# Tuning a nanobody against a bacterial DUF4258 protein

The target is a bacterial DUF4258 domain-containing protein: MAEEKLYELSEHARESRRKRPVIRMEWIEEVLKQPQLVEGDSVDAELEHRLGRIQEYDGRALRVIVKKDTTPLRIITFYFDRKMRRRL

The starting binder is a nanobody: DVQLVESGGGLVQPGGSLRLSCAASGFTFSSYSMSWFRQAPGKEREFIGAILDDGSYTYYADSEKGRFTISRDNSKNTLYLQMNSLRPEDTAVYYCAAIEGWPGSNLEDYDYWGQGTLVTVSS

A model of the two together, with the target as the first chain:
């Protein structure tokens, strides 16, 4: 079975993966497909934040920022958001 | 000790240009996203724009699109703000700020702040 890629990484997102190899691609994909929280960006209405807890990594909240209405969905960046304690 | 030090402010005539710098020390500059904010007398501090840690992505408040350009030079640990077509309403103290994370408009999210540099736009 061929799995269709529904996203692409920006140049910044690719560099972030190299800098932070602990963040696995399957975690990013899970947050994109089944986010626990979706927020609009406070500045740019074309951006969206998707968040989810990663149980395999101490339940930390992974934040993935994407550009809305892109095909494939363009990931701008991602990181563990330490300020999301008790909010998810 | 972490420091962010803005410079380049001063008096400029309407229609003029000014380039601000923000010199960083005491932390790994290339690991932080950077933003510019400003605060006019009697007003709240407001977001101007931001640049991600590697310089590959910038974004701006809608009110500032087209006149201001943010850049950074990680080899010099310096953030820049190029301001063109200045108007009297641009008169404010300009601040740089650093965050490990997404550089949004919420002031409380930022880890480090500079002391500010005054820009006065007047005839």
């Amino acid at each position: 079975m061929a799995e269709e890629k529904l996203y692409e990484l920006s140049e910044h997102a690719r560099e972030s993966r190299r800098k932070r190899p602990v963040i696995r691609m399957e975690w990013i994909e899970e947050v994109l497909k089944q986010p626990q929280l979706v927020e609009g960006d406070s500045v740019d209405a074309e951006l969206e934040h998707r968040l989810g807890r990663i149980q395999e990594y101490d339940g930390r909240a992974l934040r993935v920022i994407v550009k809305k209405d892109t095909t494939p969905l363009r990931i701008i960046t991602f990181y563990f958001d330490r300020k999301m304690r008790r909010r998810l | 000790d972490v420091q962010l030090v803005e410079s380049g402010g001063g008096l400029v005539q309407p229609g003029g240009s000014l380039r601000l710098s923000c010199a960083a020390s005491g932390f790994t500059f290339s690991s932080y996203s950077m933003s510019w904010f400003r605060q006019a007398p009697g007003k709240e501090r407001e977001f101007i724009g931001a640049i991600l840690d590697d310089g590959s992505y910038t974004y701006y408040a809608d009110s500032e699109k087209g006149r201001f350009t943010i850049s950074r030079d990680n080899s010099k640990n310096t953030l820049y703000l190029q301001m063109n077509s200045l108007r009297p309403e641009d008169t404010a103290v300009y601040y740089c700020a650093a965050i490990e994370g997404w550089p949004g408009s919420n002031l409380e999210d930022y880890d480090y702040w500079g002391q500010g540099t005054l820009v006065t736009v007047s005839s």

The site spans a helical stretch of the target around H12 and K19, a strand surface formed by L47, H49, I65, I76, T77 and Y79, and loops carrying R20, D41 to D44, R82 and K83. Residues are numbered sequentially along each chain, not by an antibody scheme. All structures and outcomes here are computed predictions, untested by experiment.

Each trial mutates the working design, meaning the best nanobody so far, and is judged against it.

## CDR3 and the strands

The first trial is W102→N. This CDR3 tryptophan lies across the target's strand surface, hydrogen bonds to D41 and makes a backbone hydrogen bond with Y79. In the variant, the binder's predicted hold on the target is far weaker, so the starting design stays. No reliable bound arrangement emerges, probably because a small polar amide cannot cover the surface that the broad indole ring does.

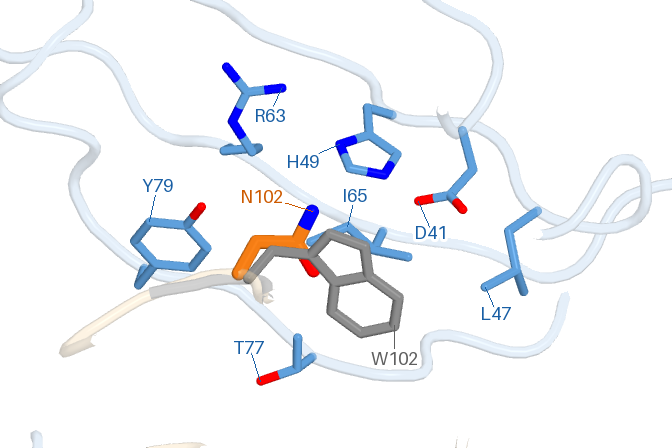
W102→N laid onto the earlier design's pose, with the old side chain in gray, the new one in orange and target D41, L47, H49, R63, I65, T77 and Y79 in blue. Each close-up shows one of several predicted models, with close polar atoms joined by dashes; a bond that most other predictions lack is treated as absent in the text.

## CDR1, CDR2 and the helix

Next comes S31→D/S56→Q. S31, in CDR1, has no steady partner, while S56, in CDR2, only grazes target H12. The pair seems to help predicted binding, and both mutations enter the working design. D31 forms a salt bridge with target K19, and the longer Q56 rests against E11 and H12. Charge pairing, added packing or both could explain the gain.

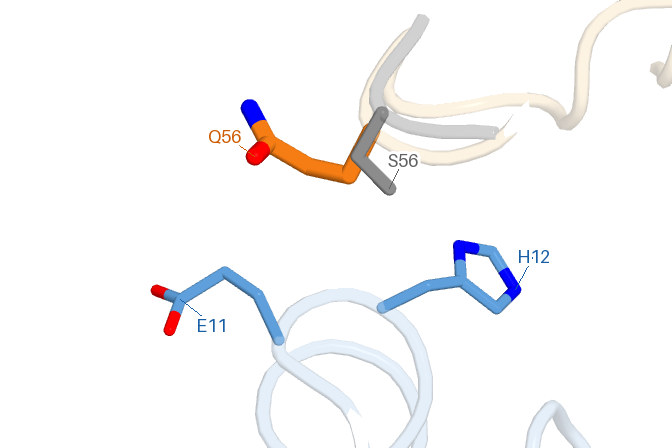
S56→Q beside target E11 and H12.

D54→S changes a CDR2 aspartate that leans on target H12 and hydrogen bonds to it. There is reason to expect that this makes binding stronger, and S54 is carried forward. Serine keeps both interactions and also touches target E15. A likely explanation is that removing a negative charge near that glutamate relieves repulsion without sacrificing the hydrogen bond.

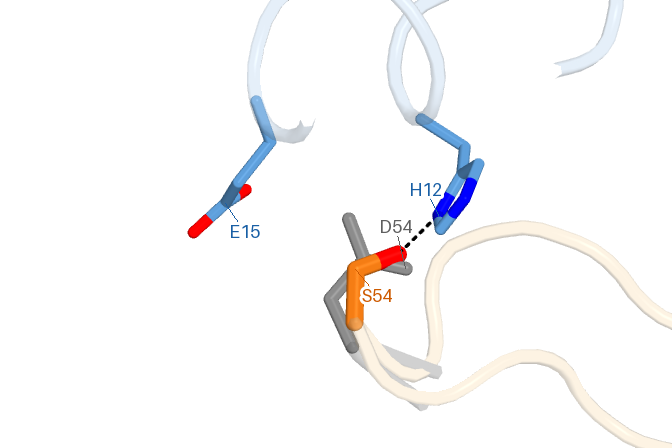
D54→S with target H12 and E15.

L52→N/S54→D alters the CDR2 leucine that sits against target H12 and T77, along with the serine contacting H12 and E15. The variant's modelled hold is far weaker, and it is set aside. Both new residues hydrogen bond to H12, but the packing at both positions disappears. Losing a nonpolar contact and restoring the charge near E15 may each contribute, and a new salt bridge from binder D111 to target K83 does not compensate.

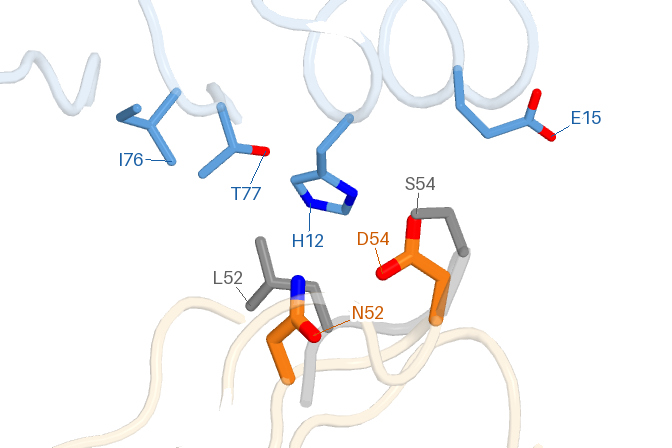
L52→N/S54→D with target H12, E15, I76 and T77.

## Across the helix, strands and loops

S30→D/W102→N pairs a change in CDR1, where S30 makes a backbone hydrogen bond with target K19, with replacement of the tryptophan on the strands. This appears to hurt predicted binding badly, and neither mutation is kept. The binder again cannot be placed with confidence. Since W102→N did that alone, the trial says little about D30.

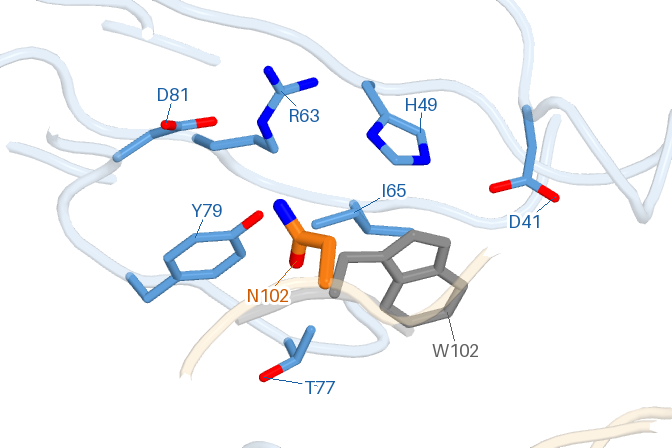
W102→N laid onto the earlier design's pose, among target D41, H49, R63, I65, T77, Y79 and D81.

In CDR2, D53→E/T58→S lengthens an aspartate that forms salt bridges with target K19 and R20, and trims a threonine with no steady contact. Binding is expected to be about the same, so the working design stands. E53 keeps the R20 bridge and trades K19 for packing against H12, while S58 also lacks a partner. The small gains and losses may cancel.

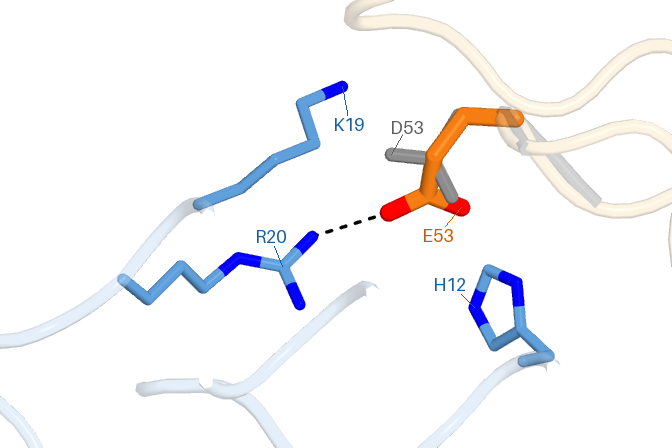
D53→E with target H12, K19 and R20.

D31→Q/W102→H replaces the aspartate paired with target K19 and the tryptophan covering the strands. In this variant the computed grip is much weaker, and the pair is dropped. Q31 loses the salt bridge. H102 retains the hydrogen bonds to target D41 and Y79 but no longer reaches L47, I76 or T77. Those bonds appear insufficient to preserve the interface, though either mutation may account for part of the loss.

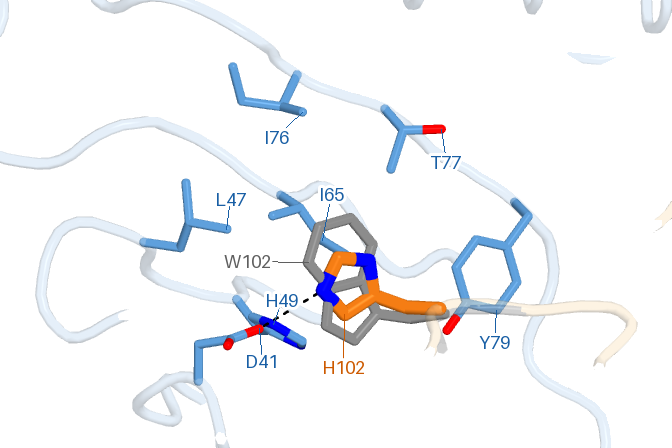
W102→H against target D41, L47, H49, I65, I76, T77 and Y79.

Within CDR3, G101→Y/S105→N changes a glycine that brushes target Y79 and a serine hydrogen bonded to S42. The pair looks binding-neutral in the prediction and is not adopted. Y101 settles against target R20 and Y79, while N105 bonds to S42 and touches V43. Meanwhile, binder W102 loses its backbone bond with Y79 and binder L52 leaves T77, so the new contacts may come at the expense of existing ones.

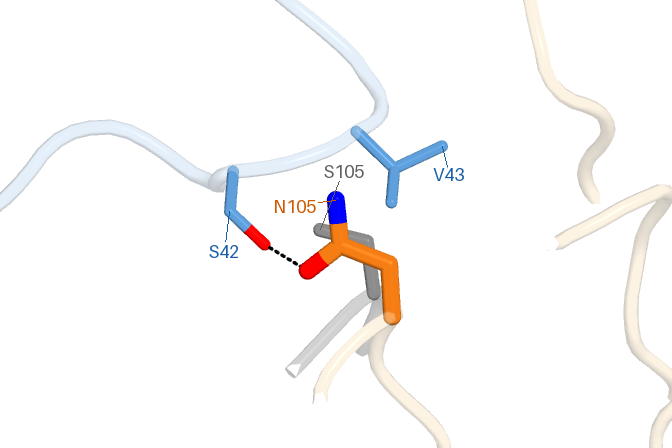
S105→N beside target S42 and V43.

L52→V/G104→N shortens the leucine against target H12 and T77, and adds a side chain to a CDR3 glycine that skims S42 and V43. There is reason to expect far weaker binding, so the working design is unchanged. V52 reaches only H12, N104 hardly meets S42, and neighboring CDR2 residues lose packing. Both replacements of L52 give up T77, suggesting that leucine's reach matters, although losing glycine's flexibility could also be costly.

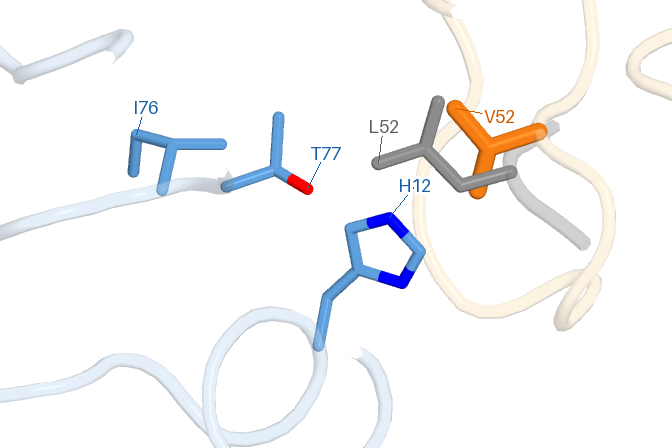
L52→V with target H12, I76 and T77.

Y57→F/W102→Y exchanges aromatic residues at the CDR2 tyrosine touching target I76 and at the tryptophan on the strands. The predicted hold is far weaker, and both mutations are discarded. F57 keeps I76 and adds target L47. Y102 still bonds to D41 but loses L47, I76 and the backbone bond with Y79. Tyrosine's single ring may be a poor substitute for indole, even with F57 covering some of the same residues.

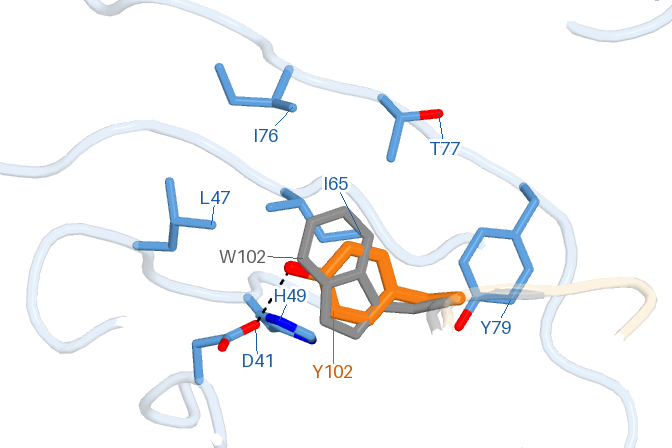
W102→Y against target D41, L47, H49, I65, I76, T77 and Y79.

Q56→L/L107→Q changes the glutamine resting on target E11 and H12, plus a CDR3 leucine with no lasting target contact. This seems to improve modelled binding, and both mutations join the working design. L56 touches the same residues as Q56, and Q107 has no steady partner, so the contacts do not explain the gain. Leucine may fit better against the histidine ring and the glutamate's carbon chain, but an indirect effect of Q107 is also possible.

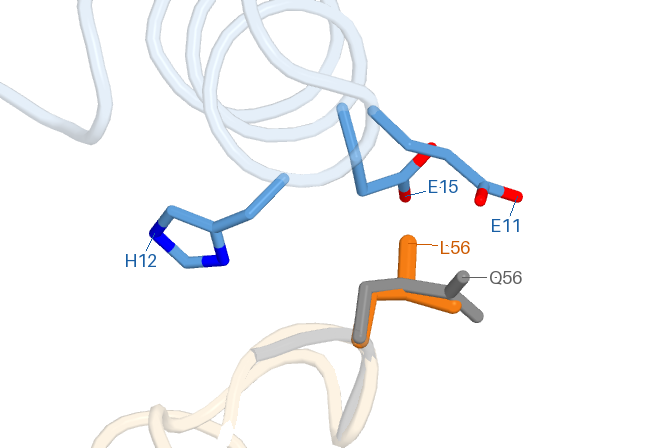
Q56→L with target E11, H12 and E15.

## Around the strand surface

S54→I/W102→F puts nonpolar side chains in place of the serine bonded to target H12 and the tryptophan bonded to D41. Binding is expected to weaken, and the pair is not kept. I54 spreads over target H12, E15, S16 and K19 but loses the hydrogen bond. F102 keeps most of the strand packing while giving up D41 and I76. The extra helix contact apparently fails to repay these losses.

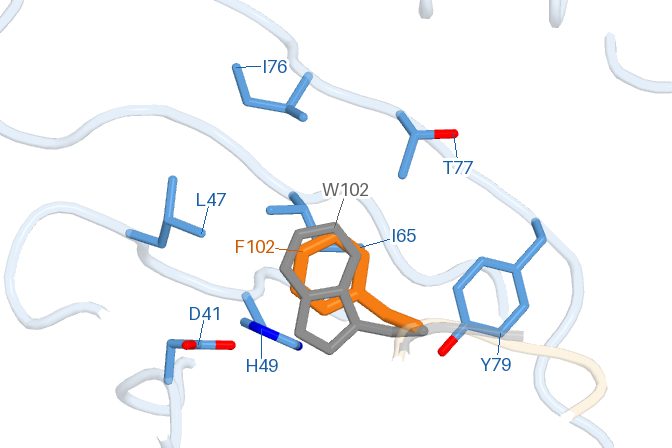
W102→F against target D41, L47, H49, I65, I76, T77 and Y79.

W102→E places an acid where the tryptophan meets the strands and target D41. The variant's computed hold is far weaker, so W102 stays. No dependable binding pose is found. Glutamate lacks the ring's broad surface and would probably put a negative charge among nonpolar residues, close to another acid.

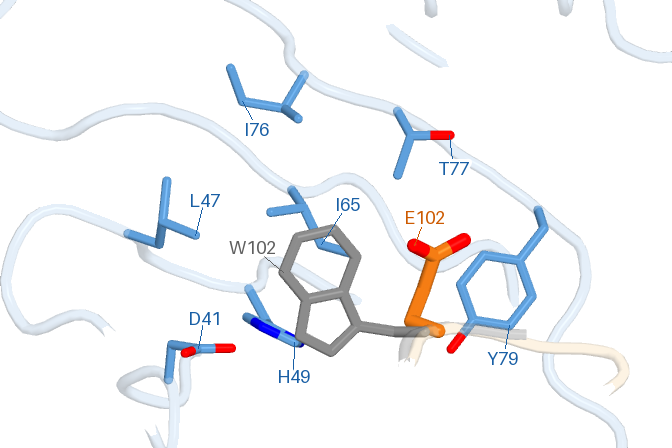
W102→E laid onto the earlier design's pose, with target D41, L47, H49, I65, I76, T77 and Y79.

Y57→F/W102→Y now returns on the design carrying L56 and Q107, again changing the tyrosine on target I76 and the tryptophan across the strands. It seems to hurt predicted binding severely and is dropped. As before, F57 gains target L47, while Y102 loses L47, I76 and the backbone bond with Y79. This time no contacts are lost elsewhere, which suggests that the problem is local.

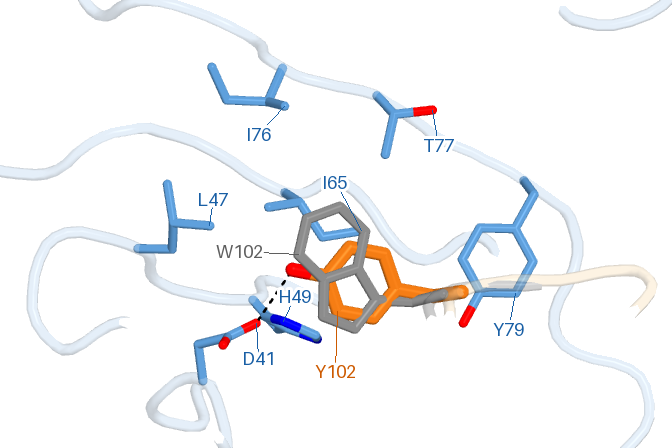
W102→Y with target D41, L47, H49, I65, I76, T77 and Y79.

## The helix and the V43 loop

In CDR2, S54→L/Y59→V replaces the serine bonded to target H12 and a tyrosine lying against V43 and D44. There is reason to expect weaker binding, and neither mutation is retained. L54 touches target H12, E15 and K19 without the hydrogen bond, V59 keeps only V43, and binder D109 loses its salt bridge to target K83. As with isoleucine, bulk at position 54 may be a poor trade for serine's hydroxyl.

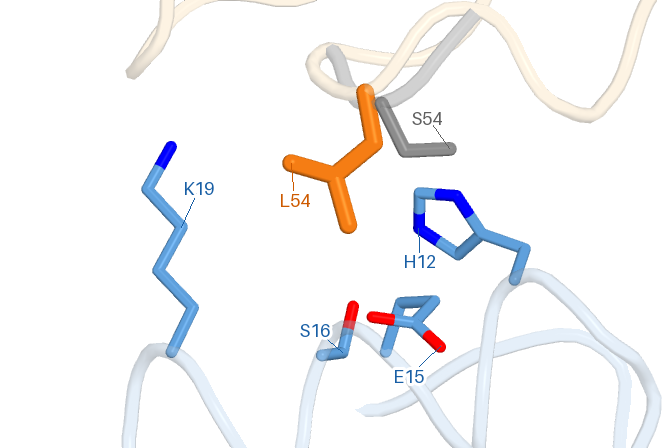
S54→L with target H12, E15, S16 and K19.

S30→G/Y59→L changes the serine that has a backbone bond with target K19, and the same tyrosine on V43 and D44. The predicted hold is essentially unchanged, and the working design stays. G30 preserves the bond, which needs no side chain, and L59 touches only V43. Losing D44 seems tolerable here, pointing toward position 54 as the previous trial's problem, though valine and leucine need not behave alike.

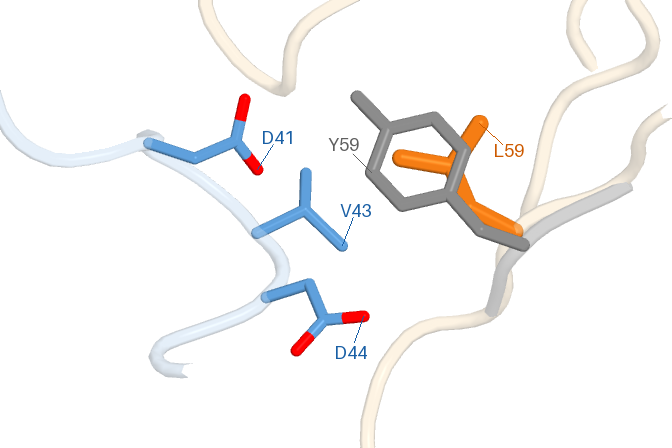
Y59→L beside target D41, V43 and D44.

L56→S restores the original serine where leucine contacts target E11 and H12. The mutation seems to hurt modelled binding, so L56 remains. S56 touches E11 but loses the packing against H12. Because this mutation comes alone, it shows that the predictions prefer leucine here, probably for its reach to the histidine ring.

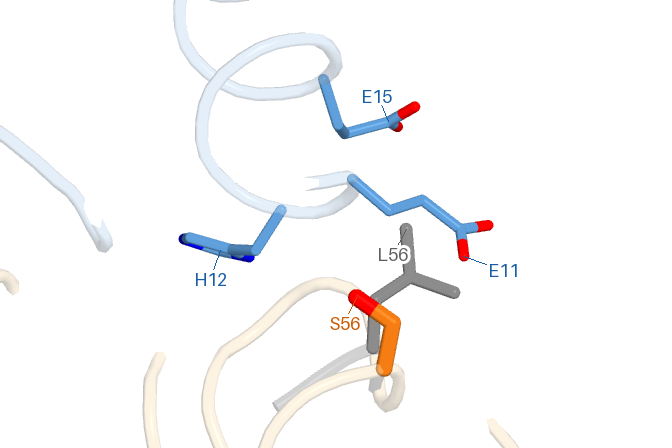
L56→S with target E11, H12 and E15.

## The whole interface

The best design overall carries S31→D/D54→S/S56→L/L107→Q and is predicted to bind far better than the starting nanobody, with a confidently modelled interface.

Its sequence is: DVQLVESGGGLVQPGGSLRLSCAASGFTFSDYSMSWFRQAPGKEREFIGAILDSGLYTYYADSEKGRFTISRDNSKNTLYLQMNSLRPEDTAVYYCAAIEGWPGSNQEDYDYWGQGTLVTVSS

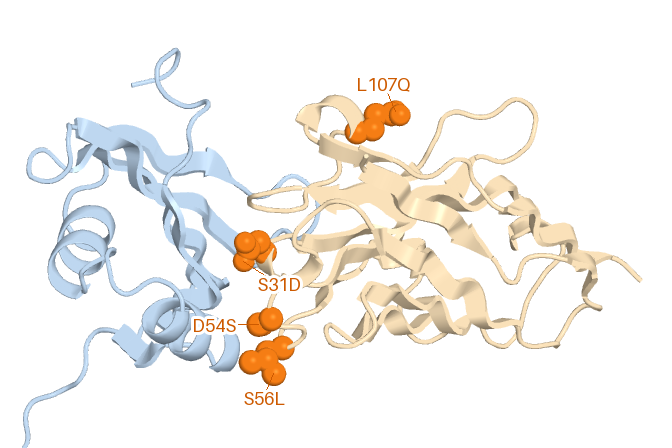
The final complex, with the target in pale blue, the binder in pale orange and the side chains that differ from the start as orange spheres.

Above all, the predictions favor tryptophan at binder position 102, where it combines broad strand coverage with a hydrogen bond to target D41. Asparagine and glutamate each cause a large predicted loss on their own. Variants carrying histidine, tyrosine or phenylalanine also fall behind, although each includes a second mutation.

Along the helix, the favored design has acids at binder positions 31 and 53 facing the target's basic K19 and R20. Around target H12, it has leucines at 52 and 56 and a small, uncharged hydrogen-bonding residue at 54. Single mutations support serine over aspartate at 54 and leucine over serine at 56, whereas the case for D31 and L52 rests on paired changes.

On the target's loops, binder F47 and Y59 meet V43, binder S105 bonds to S42, and binder E100 and D109 pair with R82 and K83. Binder positions 30, 53, 58, 59, 101 and 105 each accept a substitution with little net predicted effect. The predictions argue against shrinking W102, putting an acid at 54 near target E15 and, more tentatively, shortening L52 or exchanging the hydrogen bond of S54 for nonpolar bulk.